Side-chain substitutions in a minibinder against a bacterial DUF2493 domain-containing protein

The target, a bacterial DUF2493 domain-containing protein: MKSIAVIGSRTFADYGLLEETLVDYQISKLISGGAKGADSLAERYATNHGIELVVFKPDWKKYGRGAGPIRNRDIVDAADLVIAFWDGKSKGTKSALDYAEQKNKQVIIKLITNP

The starting binder, 73 residues long: QSLFEVLKKKMEADPEVRMFDVDAIEEFLLDPEIDEEDIVKYFASDPRLKKFYEKHKNEIFVLAKQERLEMSQ

The site combines the target's helical Trp60 with basic side chains (Arg10, Lys36, Lys61, Arg65, Arg71, Lys91) and several glycines. From the binder's second helix, Glu27 forms salt bridges with target Arg10 and Arg71. Binder Glu27, Phe28, Asp31, Ile34 and Tyr42 gather around target Trp60, and binder Asp38 pairs with target Lys61.

All structures and binding outcomes here are computational predictions, and none comes from an assay. Each candidate is made from the parent, meaning the best design so far, and is compared with it.

1. The first candidate has methionine in place of Glu27, in the second helix, and tryptophan in place of Tyr42, in the third. It is far inferior by the score. In the parent, Glu27 pairs with target Arg10 and Arg71, while Tyr42 lies against target Trp60, Gly64 and Arg65. The candidate cannot be placed reliably on the target, so its contacts are unknown. The lost charge, the larger ring or both could be responsible.

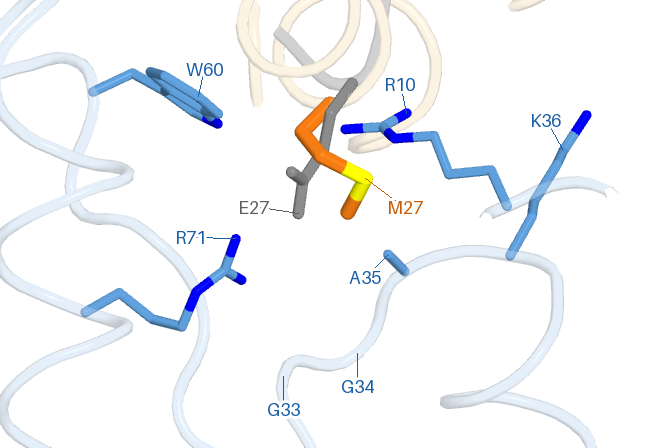
Methionine (orange) in place of Glu27 (gray), overlaid on the parent's pose, with target residues including Arg10, Trp60 and Arg71 in blue. Only one of the repeated predictions is pictured each time, with dashes for its possible hydrogen bonds; the discussion ignores those that don't recur across predictions.

2. With aspartate in place of Ala24, in the second helix, the candidate is superior by the score. Alanine only grazes target Arg10 and Trp60, whereas aspartate forms a salt bridge with the first and rests against the second. Binder Glu33 also gains a backbone hydrogen bond to target Lys61. An acid beside an arginine is a plausible source of the benefit, and this candidate becomes the parent.

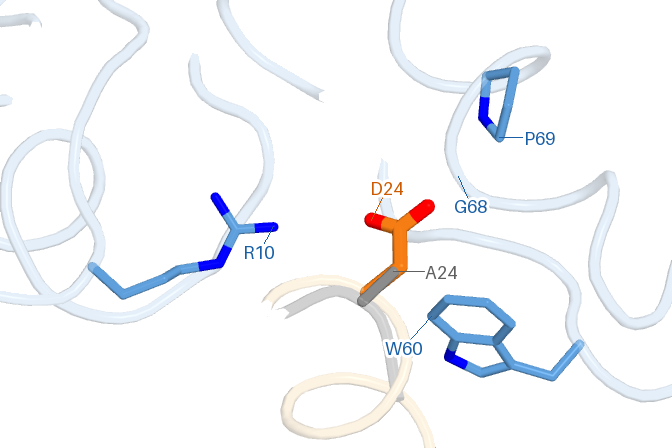
Aspartate in place of Ala24, with target Arg10, Trp60, Gly68 and Pro69.

3. Tyrosine in place of loop residue Arg18, together with methionine in place of Glu27, gives a candidate that is superior by the score. Position 18 loses its backbone hydrogen bond to target Lys91. Met27 gives up the glutamate's salt bridges but keeps target Pro58 and Trp60 and adds Gly34 and Ala35, a surface that may suit a flexible nonpolar chain. The charge pairs also rearrange: binder Glu26 takes over target Arg10 from binder Asp24, and binder Glu67 pairs with target Lys36. Both substitutions are carried forward, and neither can be credited alone. Since methionine is tolerated here, Trp42 becomes the likelier liability in candidate 1, though the backgrounds differ.

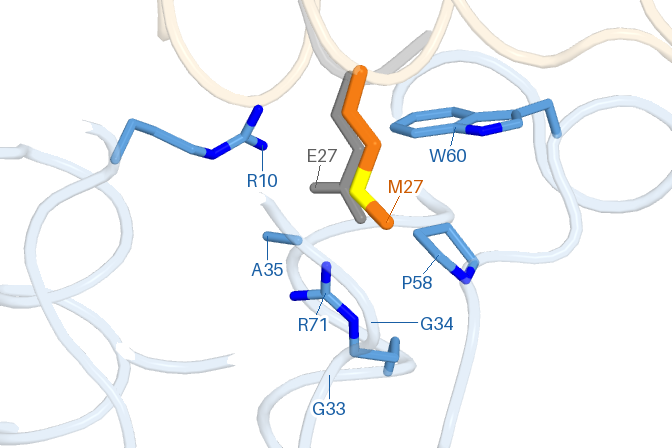
Methionine in place of Glu27, with target Arg10, Gly34, Ala35, Pro58, Trp60 and Arg71.

4. Isoleucine in place of Met27 makes the design far inferior by the score. It still meets target Ala35, Pro58 and Trp60, but exchanges Gly34 for Arg10. Binder Asp24 loses its contact with target Trp60, and binder Glu33 and Ile34 lose theirs with target Lys61. Both side chains are nonpolar, so shape probably matters: branching next to the backbone may disturb how the helix sits.

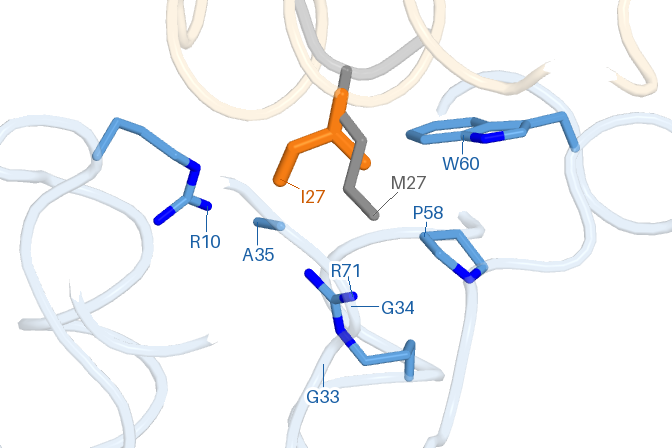
Isoleucine in place of Met27, with target Arg10, Gly34, Ala35, Pro58 and Trp60.

5. This candidate carries methionine in place of Phe28, in the second helix, and glutamate in place of Ser45, in the third. By the score it is superior, and it becomes the parent. Met28 lies against target Trp60, as phenylalanine does. Serine hydrogen-bonds to target Arg65, whereas the longer glutamate bonds to that residue's backbone and lies along both it and target Gly64. Binder Phe20 also comes into contact with target Arg65. The visible gains cluster there, but the two substitutions are not tested separately.

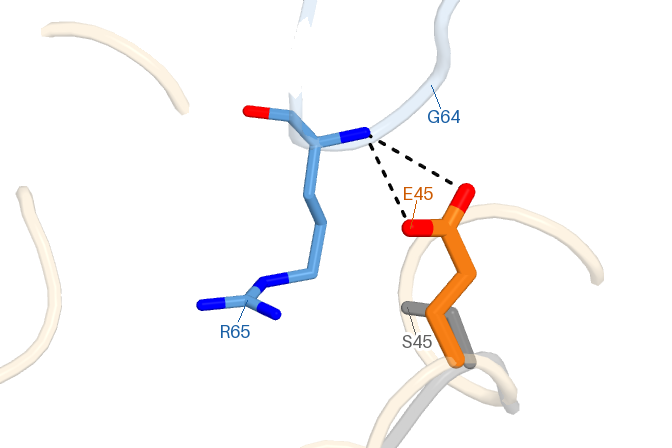
Glutamate in place of Ser45, with target Gly64 and Arg65.

6. With tyrosine in place of Met28, the candidate is far inferior by the score. Position 28 still touches target Trp60, but packing is lost between binder Asp38 and target Lys61, and between binder Glu45 and target Gly64. Earlier parents accommodate phenylalanine here, so the difficulty may be the extra reach and polarity of the hydroxyl, perhaps displacing the third helix.

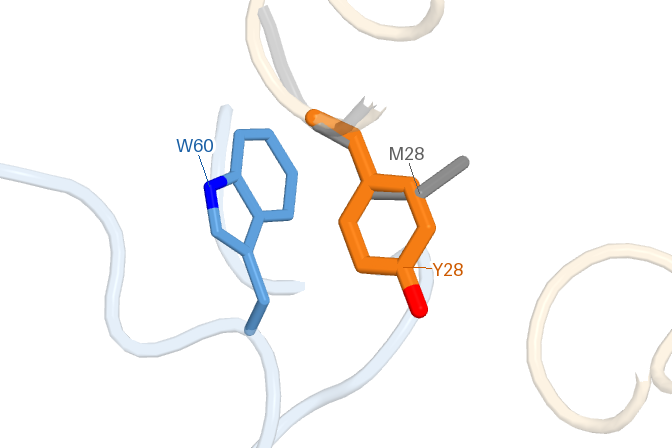
Tyrosine in place of Met28, beside target Trp60.

7. Leucine in place of loop residue Asp21 proves greatly inferior by the score. In this parent the aspartate only brushes target Lys91 and Gly92, and leucine makes fuller contact with Lys91, so the contacts do not explain the result. Aspartate may help shape the loop or complement the nearby positive charge.

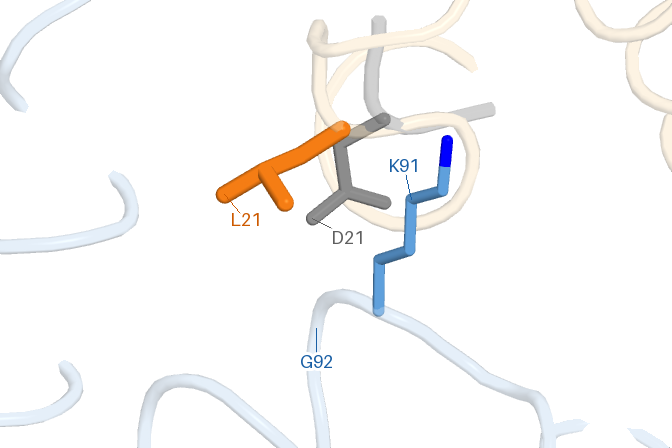
Leucine in place of Asp21, with target Lys91 and Gly92.

8. Alanine in place of Met28 is combined with tyrosine in place of Glu67, in the fourth helix. The combination is far inferior by the score. In the parent, Met28 contacts target Trp60 and Glu67 forms a salt bridge with target Lys36; for the candidate, no dependable complex is predicted. Alanine offers little packing surface and tyrosine lacks the charge, so either could contribute.

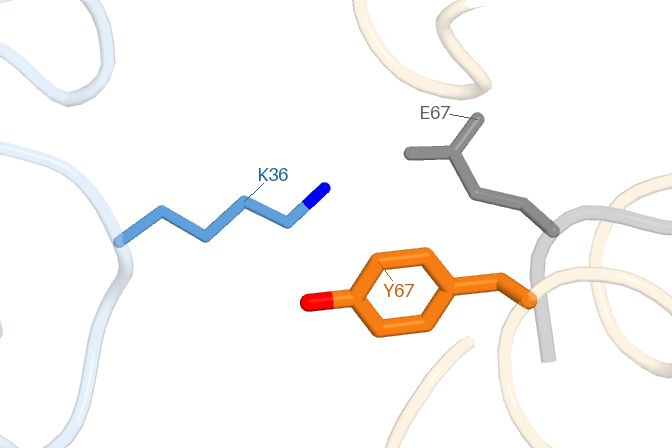
Tyrosine in place of Glu67, with target Lys36.

9. A candidate with tyrosine in place of both loop residue Ile34 and Glu67 is far inferior by the score. The parent's Ile34 sits against target Trp60 and Lys61, but the new model is too uncertain to show what either tyrosine does. Tyr67 is shared with candidate 8, which casts suspicion on losing the salt bridge to target Lys36. Each case, however, also alters a neighbor of target Trp60.

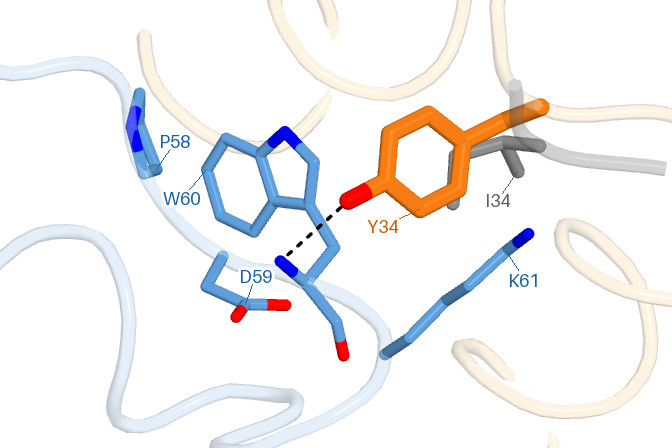
Tyrosine in place of Ile34, with target Pro58, Asp59, Trp60 and Lys61.

10. Aspartate in place of Glu45 leaves the design about level by the score. The shorter acid forms a salt bridge with target Arg65, replacing glutamate's packing along target Gly64 and Arg65 and its hydrogen bond to the arginine's backbone. One kind of interaction seems to compensate for the other. The parent keeps Glu45.

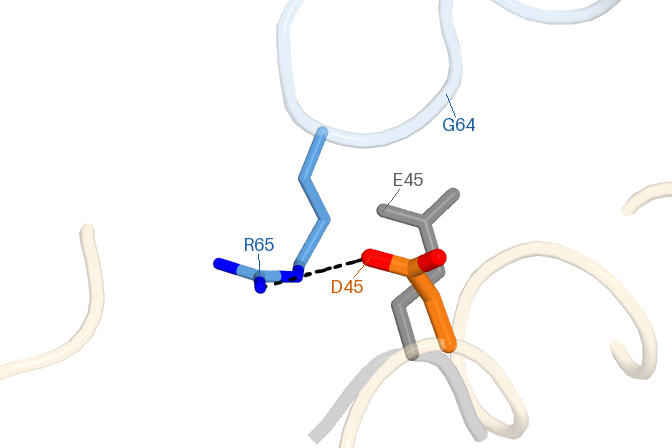
Aspartate in place of Glu45, with target Gly64 and Arg65.

11. Two substitutions fall in one loop, arginine in place of Tyr18 and glutamine in place of Phe20. By the score, the result is far inferior. In the parent, Tyr18 scarcely reaches target Lys91 and Phe20 rests on target Arg65; the candidate has no trustworthy placement. Arginine restores the starting residue, which makes the loss of the Phe20 ring a reasonable suspect, although its effect is not isolated.

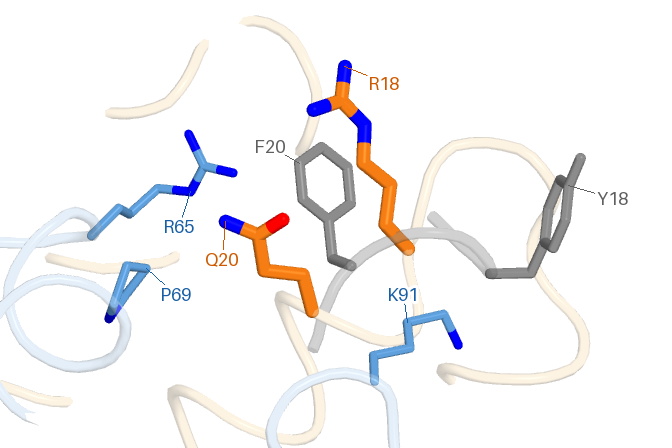
Glutamine in place of Phe20 and arginine in place of Tyr18, overlaid on the parent's pose, with target Arg65, Pro69 and Lys91.

12. Glutamate in place of Asp23, in the second helix, is superior by the score. Aspartate makes only marginal contact with target Arg10 and Ser90, whereas glutamate lies against the arginine and hydrogen-bonds to the serine. The charge is unchanged, so the benefit probably comes from the reach of one more methylene group. Glu23 is carried forward.

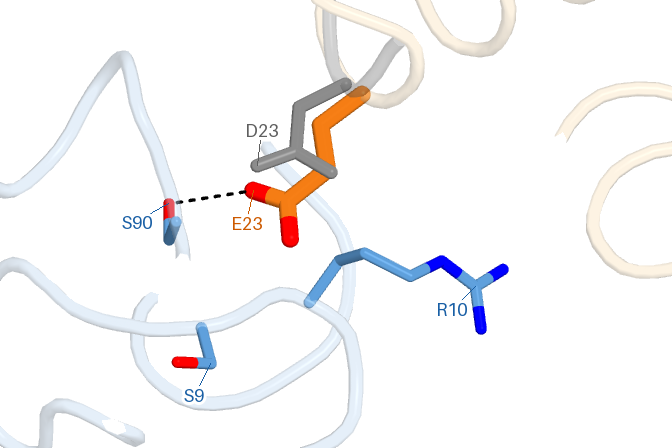
Glutamate in place of Asp23, with target Ser9, Arg10 and Ser90.

13. With glutamine in place of loop residue Glu33, the score is essentially unchanged. Both residues make a backbone hydrogen bond to target Lys61. Such a bond needs no side-chain charge, which may explain why the amide serves about as well as the acid. The parent retains Glu33.

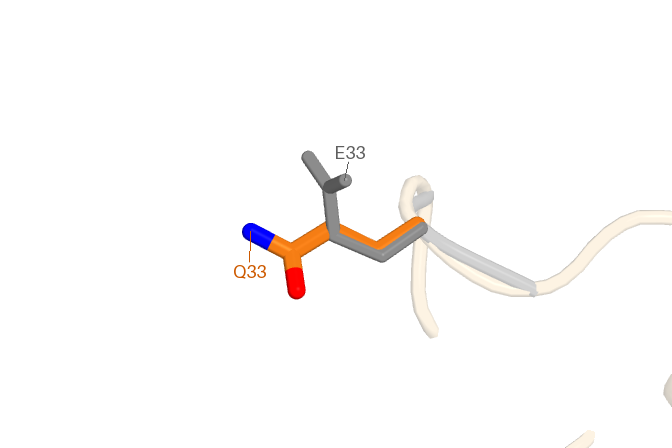
Glutamine in place of Glu33, with no target residue near enough to be drawn.

14. Tyrosine in place of Phe4, in the first helix, is roughly equivalent by the score. Either ring lies against target Arg10 and Thr11, and the added hydroxyl finds no evident partner. Phe4 stays in the parent.

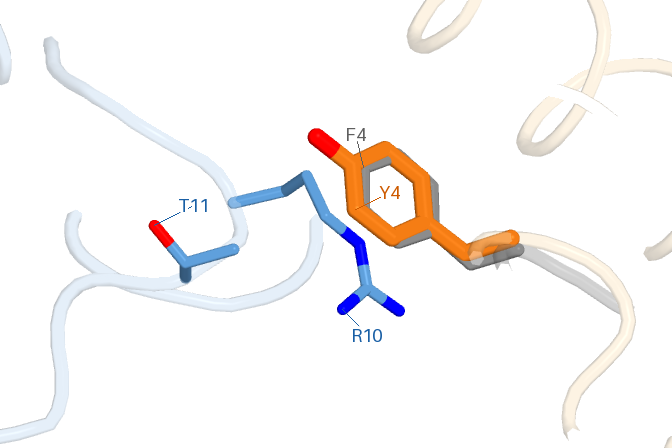
Tyrosine in place of Phe4, with target Arg10 and Thr11.

15. Asparagine in place of Glu23 and glutamine in place of Tyr42 yield a candidate that is far inferior by the score. The parent uses Glu23 against target Arg10 and Ser90, and Tyr42 against target Trp60, Gly64 and Arg65. The candidate's position on the target is unresolved. It loses a long acid and an aromatic ring together, so the cost cannot be apportioned.

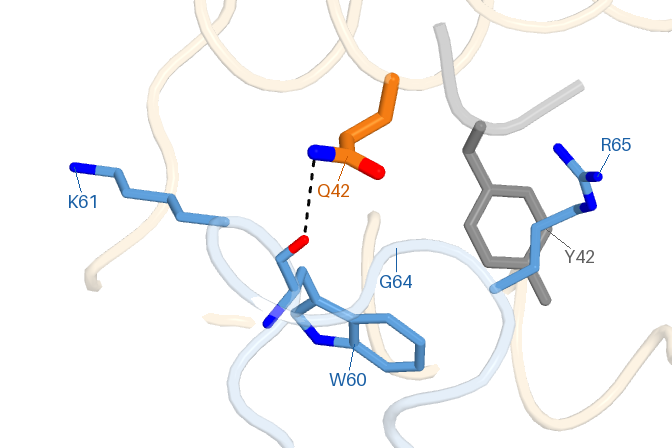
Glutamine in place of Tyr42, with target Trp60, Lys61, Gly64 and Arg65.

16. With serine in place of Glu23 and histidine in place of Tyr42, the design is greatly inferior by the score. Serine still touches target Arg10 but lacks the hydrogen bond to Ser90. Histidine bonds to the backbone of target Trp60 and touches Gly64, without tyrosine's packing against Trp60 and Arg65. Binder Tyr18 gains a backbone hydrogen bond to target Lys91, while binder Glu33, Asp38 and Glu45 lose contacts with target Lys61 or Gly64. Either smaller side chain may loosen the fit.

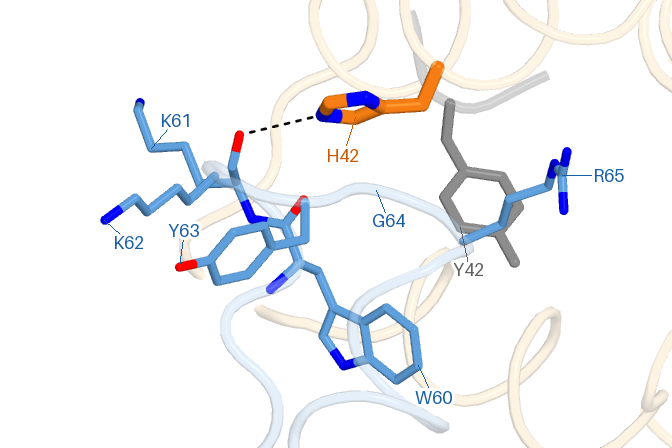
Histidine in place of Tyr42, with the target stretch from Trp60 to Arg65.

The best design overall is candidate 12, which is far superior to the start by the score. It carries Tyr18, Glu23, Asp24, Met27, Met28 and Glu45, and its interface is predicted with confidence.

Its sequence: QSLFEVLKKKMEADPEVYMFDVEDIEMMLLDPEIDEEDIVKYFAEDPRLKKFYEKHKNEIFVLAKQERLEMSQ

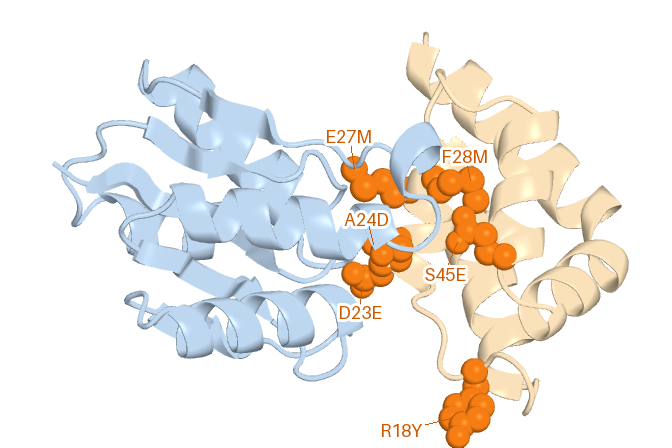
The whole final complex, with the target pale blue, the binder pale orange and the side chains that differ from the start as orange spheres.

Against this target, the predictions favor a binder that encloses target Trp60 with closely fitted, largely nonpolar side chains: Met27, Met28, Ile34 and Tyr42. Shape appears to matter at binder positions 27 and 28, where flexible methionine is strongly preferred to isoleucine and tyrosine, respectively. The case for keeping binder Ile34 and Tyr42, and Phe20 against target Arg65, is less direct because it rests on paired substitutions.

Around that center, the predictions favor acids facing the target's basic rim. Binder Asp24 is preferred to alanine, and position 23 does best with an acid long enough to reach target Arg10 and Ser90. Either acid serves at binder position 45 beside target Arg65, while binder Glu26, Asp38 and Glu67 supply salt bridges to target Arg10, Lys61 and Lys36. Binder positions 4 and 33 tolerate the conservative changes tried. For predicted binding, the things to avoid are leucine in place of Asp21, isoleucine at 27, tyrosine at 28, and paired changes that remove an interface acid while resizing a side chain beside target Trp60.